Mutating a minibinder against a bacterial FMN reductase

The binder covers a surface of bacterial FMN reductase where loops lie beside helices, presenting a mixture of nonpolar and charged side chains. It is a 63-residue minibinder that meets this surface with two helices. All structures and binding effects described here are computed estimates that experiments would have to confirm.

Target sequence: MKVAILVGSVRIGRQSHKIAHHVERRLQERGIAVDLIDLAADPLPILEERSGRDPELQARVERLSERLQAADALLLVTPEYHGSFSGVLKNALDYFWEEFNRKPIGVVAVSAGKMGGINASTQLQHVILSLGAFPLPTKLLVPEVQSVFDESLQVKSEPVAKLTTRFLEEFLWFAHAVVQAKRAPQSSWLSVA

Starting binder sequence: GSSSSDDDEEKKRFLEWILKQMKYWIERLREEYADQGATKEQEEYVAYYYAIYLIIKKDVDNS

Predicted starting complex, target first:
């Protein structure tokens, strides 16, 4: 099982990267291969063209495409901005098409306030459906994210640590179910509809 | 321990909630696609999603 984590942070999203790194460590402790893709470290310009790009940008997009395709499952990490997920994450999702197809995808959302990014997470789950992927119905919501981590990036909040453990167990179980479905002949599933 | 059976029941109720939300999304997708004439790709996507639902449901029913 290989999981890619896509960190959709901007400047305020520096808090978002903390939960992303924590989730990475927790998955690695379970023997899961993780590819952490930080959009702050490897930025994509606003999407303008799908073909005829500058060759250097095209090469970067192709490398990112390969990383997304290599993952069996994906986690999207986002702050909540104006009741939605981040623009940098939307831009990154808009660059790609088939890379998300029939992929199990979970959502981790953060907020400075008490709601934990619930509105962003719900909207992002609908985007996941539109991408032809399979959203895990649960999400990890991290309210007051500025207070969750110590200076060593360890989780200080026992409730957040417990919720993270439960969320990752559910996500991995869901991702396994999707892998099983992908191994079945497609004709057998069409008769169920 | 003394709370293991309570943990199993809480886990089962939670998984049933997951199944309910998946079923709701599947049904909404079918309605949306049928309204405009579903493409082959849309039909296959929903069929795959329903297959995942059935796999998860079997695991929940057997737990």

Each mutant is made from the running best and compared with it, beginning with the starting design.

The predicted binding call for Y45L is a large loss. Binder Tyr45, on helix 2, hydrogen-bonds to the backbone of target Leu129 and Ala133 and rests against Gly132 and Phe134. With leucine, the binder cannot be placed reliably on the target. Leucine is shorter and has no hydroxyl, so nonpolar character alone is probably insufficient here.

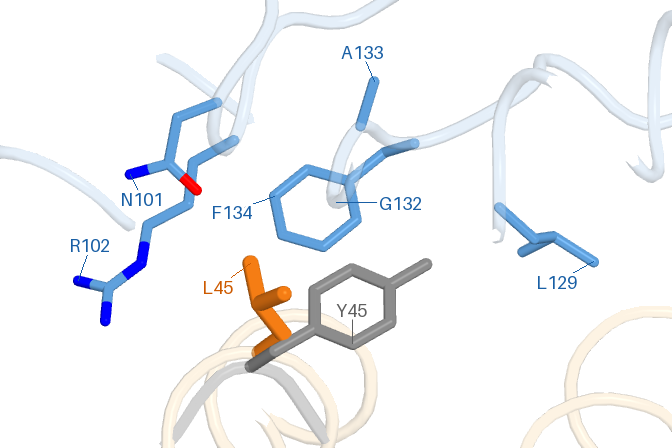
Y45L overlaid on the earlier pose near target Leu129, Ala133 and Phe134, with the old side chain gray, the new one orange and target residues blue. In every panel, a dashed line is a polar contact in that particular model; a bond that most other predictions lack is treated as absent in the text.

E10Y+M22V+E44W is predicted to render the binder far less potent at binding the target. On helix 1, binder Glu10 forms a salt bridge with target Arg166, and binder Met22 lies against target Pro137 and Phe174. On helix 2, Glu44 pairs with target Arg102. The mutant has no dependable pose, and the effects of removing both charges and shortening the methionine cannot be separated.

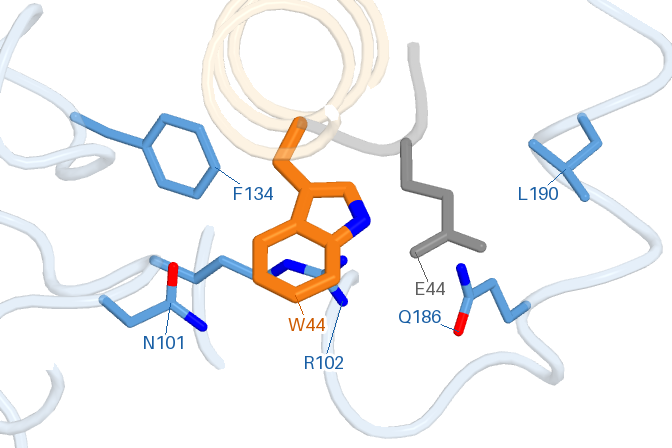
E44W overlaid on the earlier pose, near target Arg102, Phe134 and Gln186.

For E44N, computed binding is much lower. Asparagine is polar, but it lacks the charge and reach that let binder Glu44 pair with target Arg102, and no convincing complex emerges. Because this mutation stands alone, it suggests that the salt bridge helps hold the binder in place.

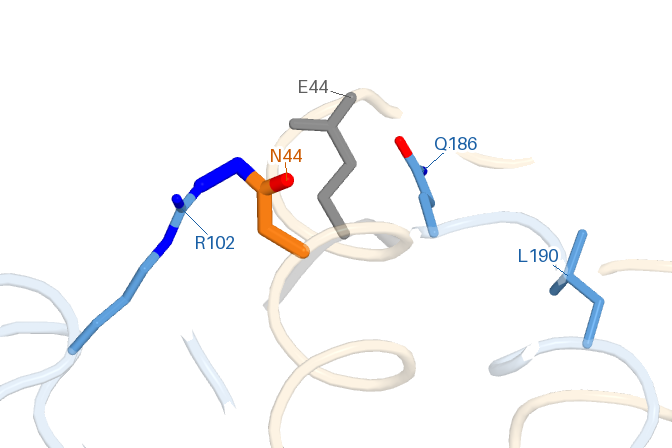
E44N with target Arg102, Gln186 and Leu190.

With the running best as the baseline, I56L greatly raises predicted affinity. Binder Leu56, on helix 2, touches target Trp173, Phe174 and Ala177, just as isoleucine does. The differences appear elsewhere: binder Ile18 reaches target Glu170, while binder Tyr49 leaves target Leu129 to contact Pro135 and hydrogen-bond to its backbone. Moving the side-chain branch farther from the backbone may let both helices settle better. I56L is carried forward.

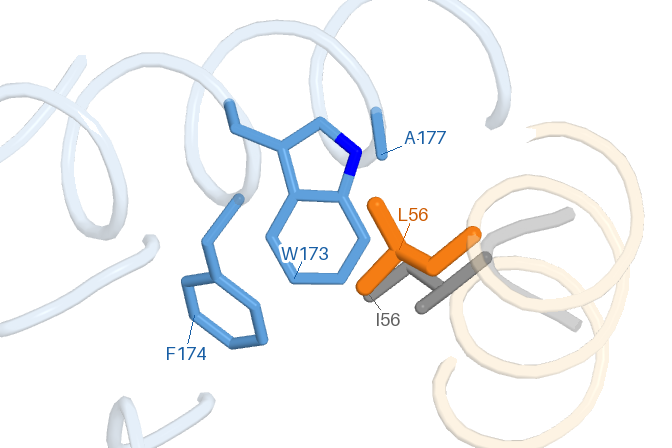
I56L with target Trp173, Phe174 and Ala177.

Modelled affinity for I18S+E43V+I52W is severely compromised. Binder Ile18, on helix 1, nestles among target Pro137, Thr138, Glu170 and Trp173. On helix 2, binder Ile52 meets target Phe134 and Val178, while binder Glu43 has no lasting contact. The mutant's placement is uncertain. Serine may leave a gap and tryptophan may crowd its neighbours, but this comparison isolates neither.

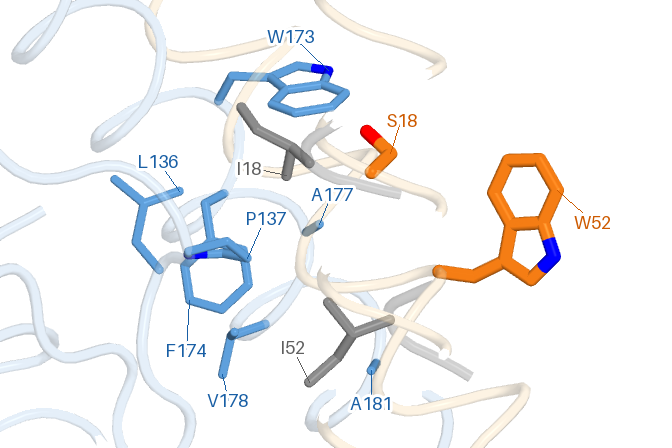
I18S and I52W overlaid on the earlier pose, near target Pro137, Trp173, Phe174 and Val178.

In silico, E41D should not appreciably alter affinity. Binder Glu41, on helix 2, makes a backbone hydrogen bond to target Arg102. Aspartate keeps it and adds a salt bridge to the same arginine. An extra ion pair need not pay, perhaps because its charges already interact well with water. The running best keeps Glu41.

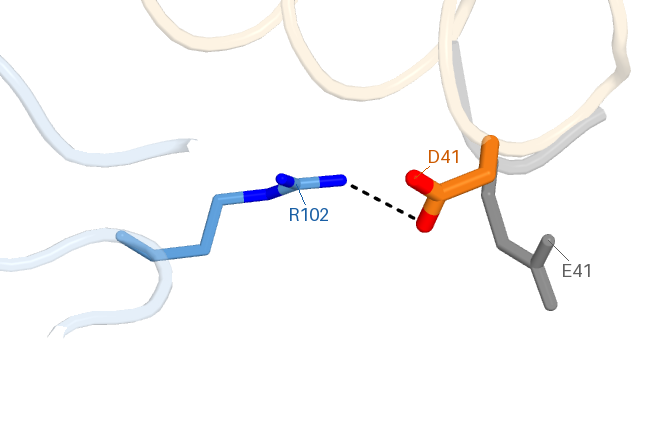
E41D beside target Arg102.

The computed call for E10D+I52L+D59L is a large loss of binding. Binder Glu10 only grazes target Arg166 in the running best, binder Ile52 sits against target Phe134 and Val178, and binder Asp59, on helix 2, hydrogen-bonds to target Trp173. The mutant yields no trustworthy pose. Leucine's side chain cannot replace that hydrogen bond, and its shape may fit position 52 poorly, so either change could contribute.

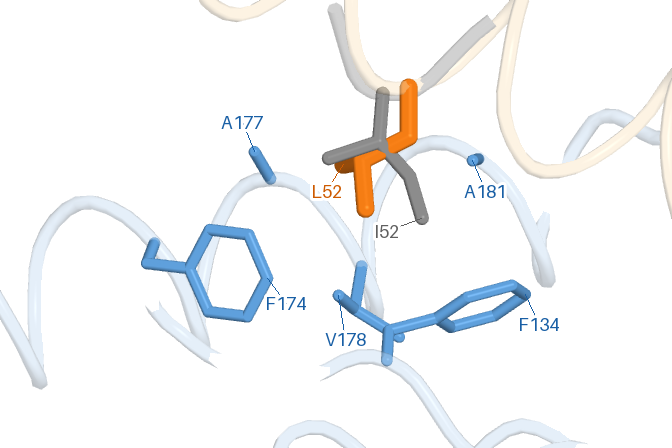
I52L overlaid on the earlier pose, near target Phe134, Ala177 and Val178.

A51L is expected to leave the binder about as potent at binding as the running best. Binder Ala51, on helix 2, touches target Trp189, and leucine extends to Ala181 as well. There seems to be room here, but filling it brings no clear benefit, and alanine stays.

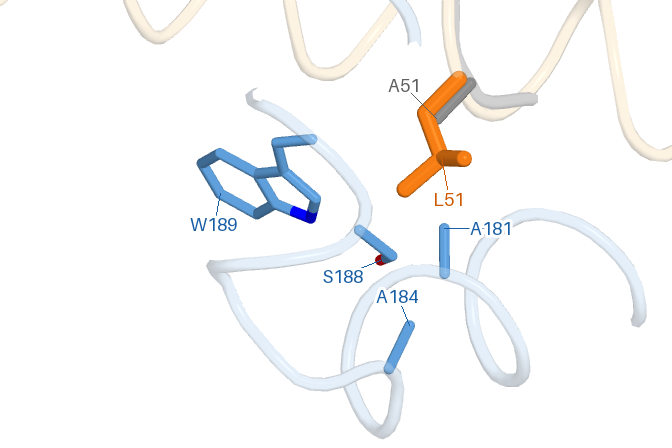
A51L with target Ala181, Ala184, Ser188 and Trp189.

For Q21E+W25D+Y49F, predicted binding is roughly steady. On helix 1, binder residue 21 keeps its contact with target Pro137. Binder Trp25 spreads across target Gln125, Leu129, Pro135 and Pro137, whereas aspartate only brushes Leu129. On helix 2, binder Phe49 retains target Phe134 and gains Leu129, but gives up Phe174 and Pro135, including the backbone hydrogen bond. The contacts do not explain why so much can be lost so cheaply. These mutations are not kept.

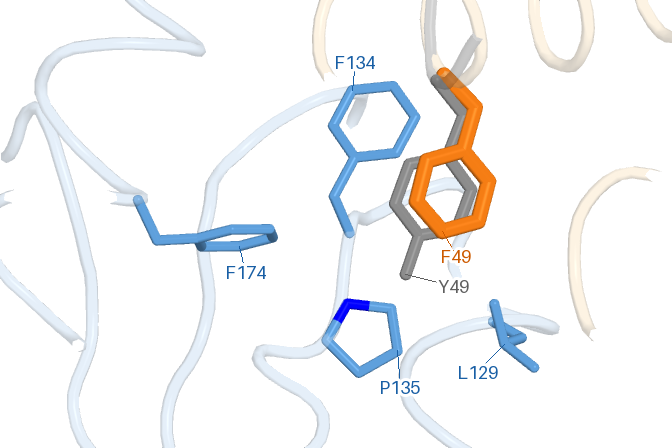
Y49F with target Leu129, Phe134, Pro135 and Phe174.

Against the running best, Y48L raises modelled affinity. Binder Tyr48, on helix 2, contacts target Arg102, Phe134 and Lys182. Leucine preserves these and adds Ala181 and Trp189. Nearby, binder Glu44 gains a hydrogen bond to target Gln186, and binder Ala47 and Ile52 reach target Trp189 and Ala177, respectively, although binder Tyr49 stops leaning on target Pro135 and Phe174. The smaller side chain may let the target's C-terminal region draw closer. Y48L joins I56L in the running best.

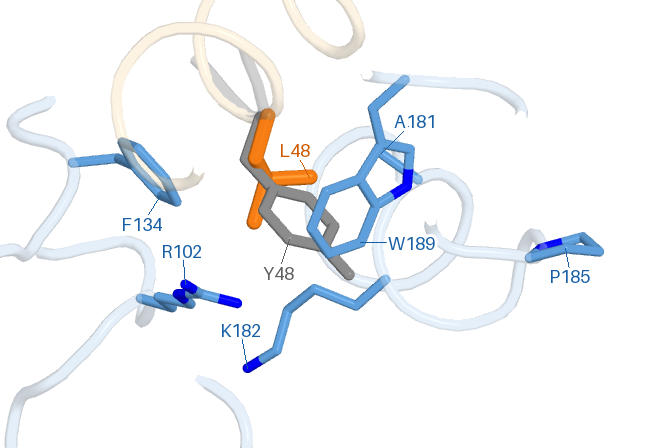
Y48L with target Arg102, Phe134, Ala181, Lys182 and Trp189.

Predicted affinity for M22L+A47I+L48Y is badly compromised. Binder Met22 lies on target Pro137 and Phe174, and binder Ala47, on helix 2, faces target Trp189 and Leu190. No reliable complex is found for the mutant. Restoring Tyr48 presumably surrenders the previous gain, but earlier designs dock with that tyrosine. Suspicion therefore also falls on branching at position 22, bulk at position 47, or both.

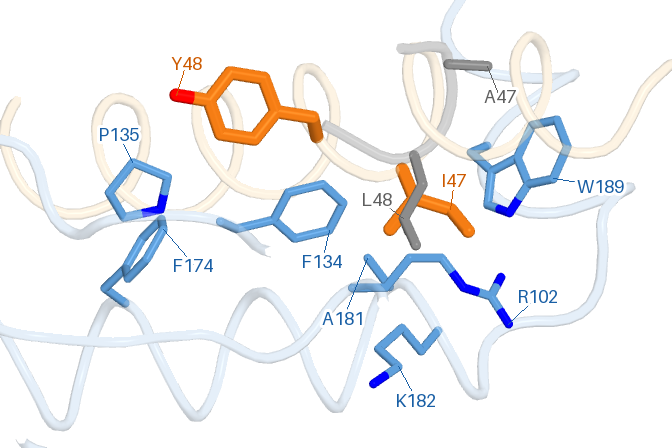
L48Y and A47I with target Arg102, Phe134, Lys182 and Trp189.

In silico, A51Y should leave affinity about where it is. Tyrosine at binder position 51 keeps target Trp189 and adds Ala181, Ala184 and Ser188, while binder Ile52 loses target Ala177. As with leucine here, a broader footprint does not make a better design, and Ala51 remains.

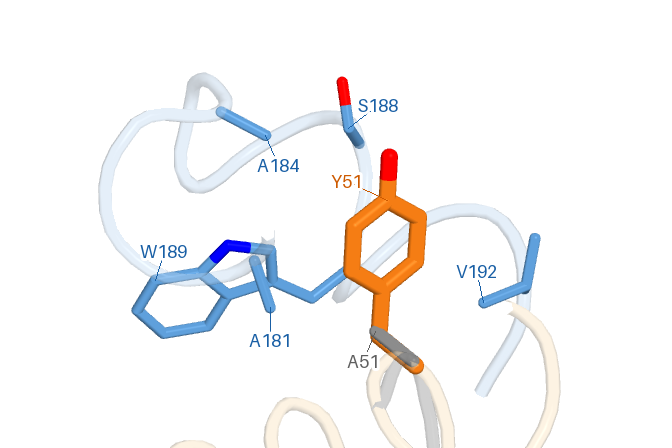
A51Y with target Ala181, Ala184, Ser188 and Trp189.

The modelled binding call for L15I+E44A+A51V is a heavy loss. Binder Leu15, on helix 1, rests on target Trp173, binder Glu44 engages target Arg102 and Gln186, and binder Ala51 touches target Trp189. The mutant has no well-defined pose. Given E44N and the tolerance of position 51, losing the glutamate is a plausible cause, though the other mutations may contribute.

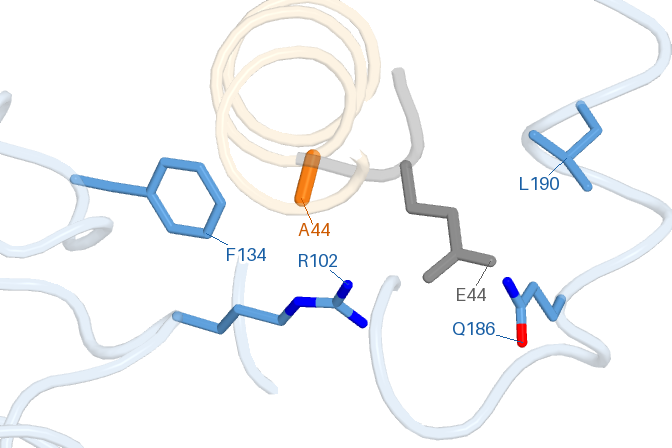
E44A overlaid on the earlier pose, near target Arg102, Gln186 and Leu190.

W17Y+L48M+Y50L is predicted to render the binder about equally potent at binding. Binder Tyr17, on helix 1, covers target Pro137 and Thr138 as tryptophan does. Binder Met48 keeps leucine's partners except target Ala181, and binder Leu50, on helix 2, still meets target Val192. Elsewhere, binder Tyr49 regains target Pro135 and Phe174, while binder Ile52 loses target Ala177. The replacements appear to do similar jobs, and the running best is unchanged.

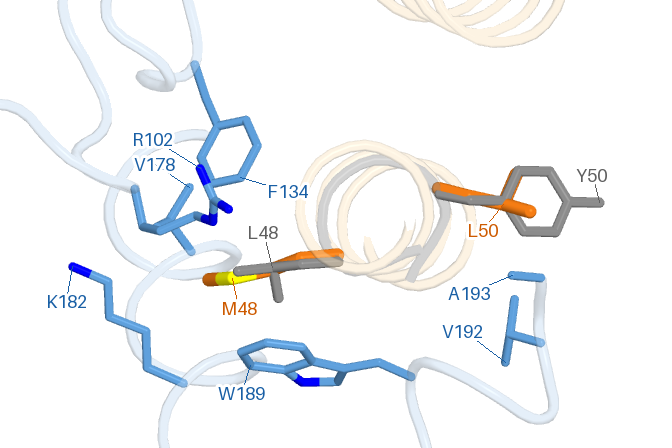
L48M and Y50L with target Arg102, Phe134, Trp189 and Val192.

For I52W, expected binding is far lower. Binder Ile52 fits among target Phe134, Ala177 and Val178, and with tryptophan no credible binding arrangement is found. The site is probably too tight for an indole ring. This mutation could also account for the loss with I18S+E43V+I52W, leaving the effect of I18S unknown.

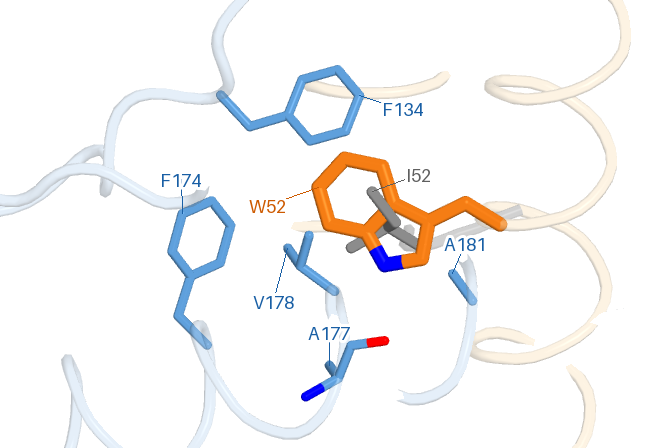
I52W with target Phe134, Phe174, Ala177 and Val178.

With the running best as the baseline, F14R+L15R+Y49F raises predicted affinity. Binder Phe14, on helix 1, lies against target Arg166. Arginine keeps that contact, despite the nearby like charge, and forms a salt bridge with target Glu170. Binder Arg15 stays on target Trp173, as arginine's long chain and flat tip can lie along aromatic rings. Binder Phe49 retains tyrosine's contacts with target Leu129 and Phe134. The salt bridge is an attractive explanation, but no mutant isolates it. All three mutations are kept.

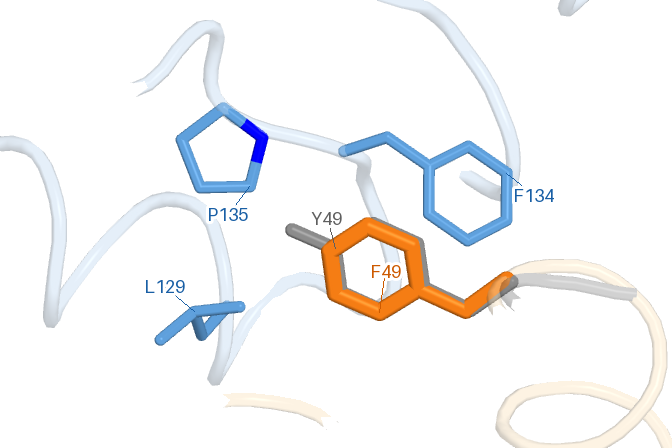
Y49F with target Leu129, Phe134 and Pro135.

The best design overall carries F14R+L15R+Y48L+Y49F+I56L. It is predicted to bind far better than the start, with a confidently modelled interface.

Final binder sequence: GSSSSDDDEEKKRRREWILKQMKYWIERLREEYADQGATKEQEEYVALFYAIYLILKKDVDNS

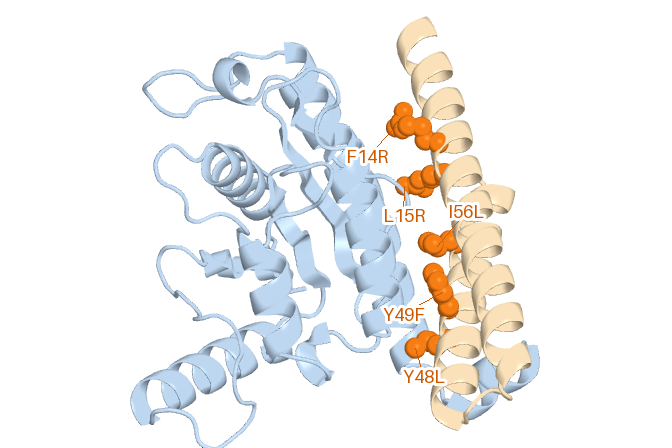
The whole final complex, with the target pale blue, the binder pale orange and the side chains that differ from the start as orange spheres.

Against this target, the predictions favor a binder whose helix 2 combines specific polar contacts with closely fitted nonpolar ones. Binder position 44 does best as glutamate facing target Arg102, and position 45 as tyrosine reaching the backbone of target Leu129 and Ala133. Leucine is favored over isoleucine at 56, leucine or perhaps methionine at 48, and isoleucine at 52. On helix 1, binder Ile18 and Met22 cover the area around target Pro137, and arginines at binder positions 14 and 15 are favored as a set with Phe49.

The predictions argue against removing the charge at binder position 44, putting leucine at 45 or forcing tryptophan into 52. Changes at 10, 18, 22, 43, 47 and 59 appear only in losing combinations, so their individual costs are unknown. Position 51 accepts larger side chains without a predicted gain, so alanine is enough there.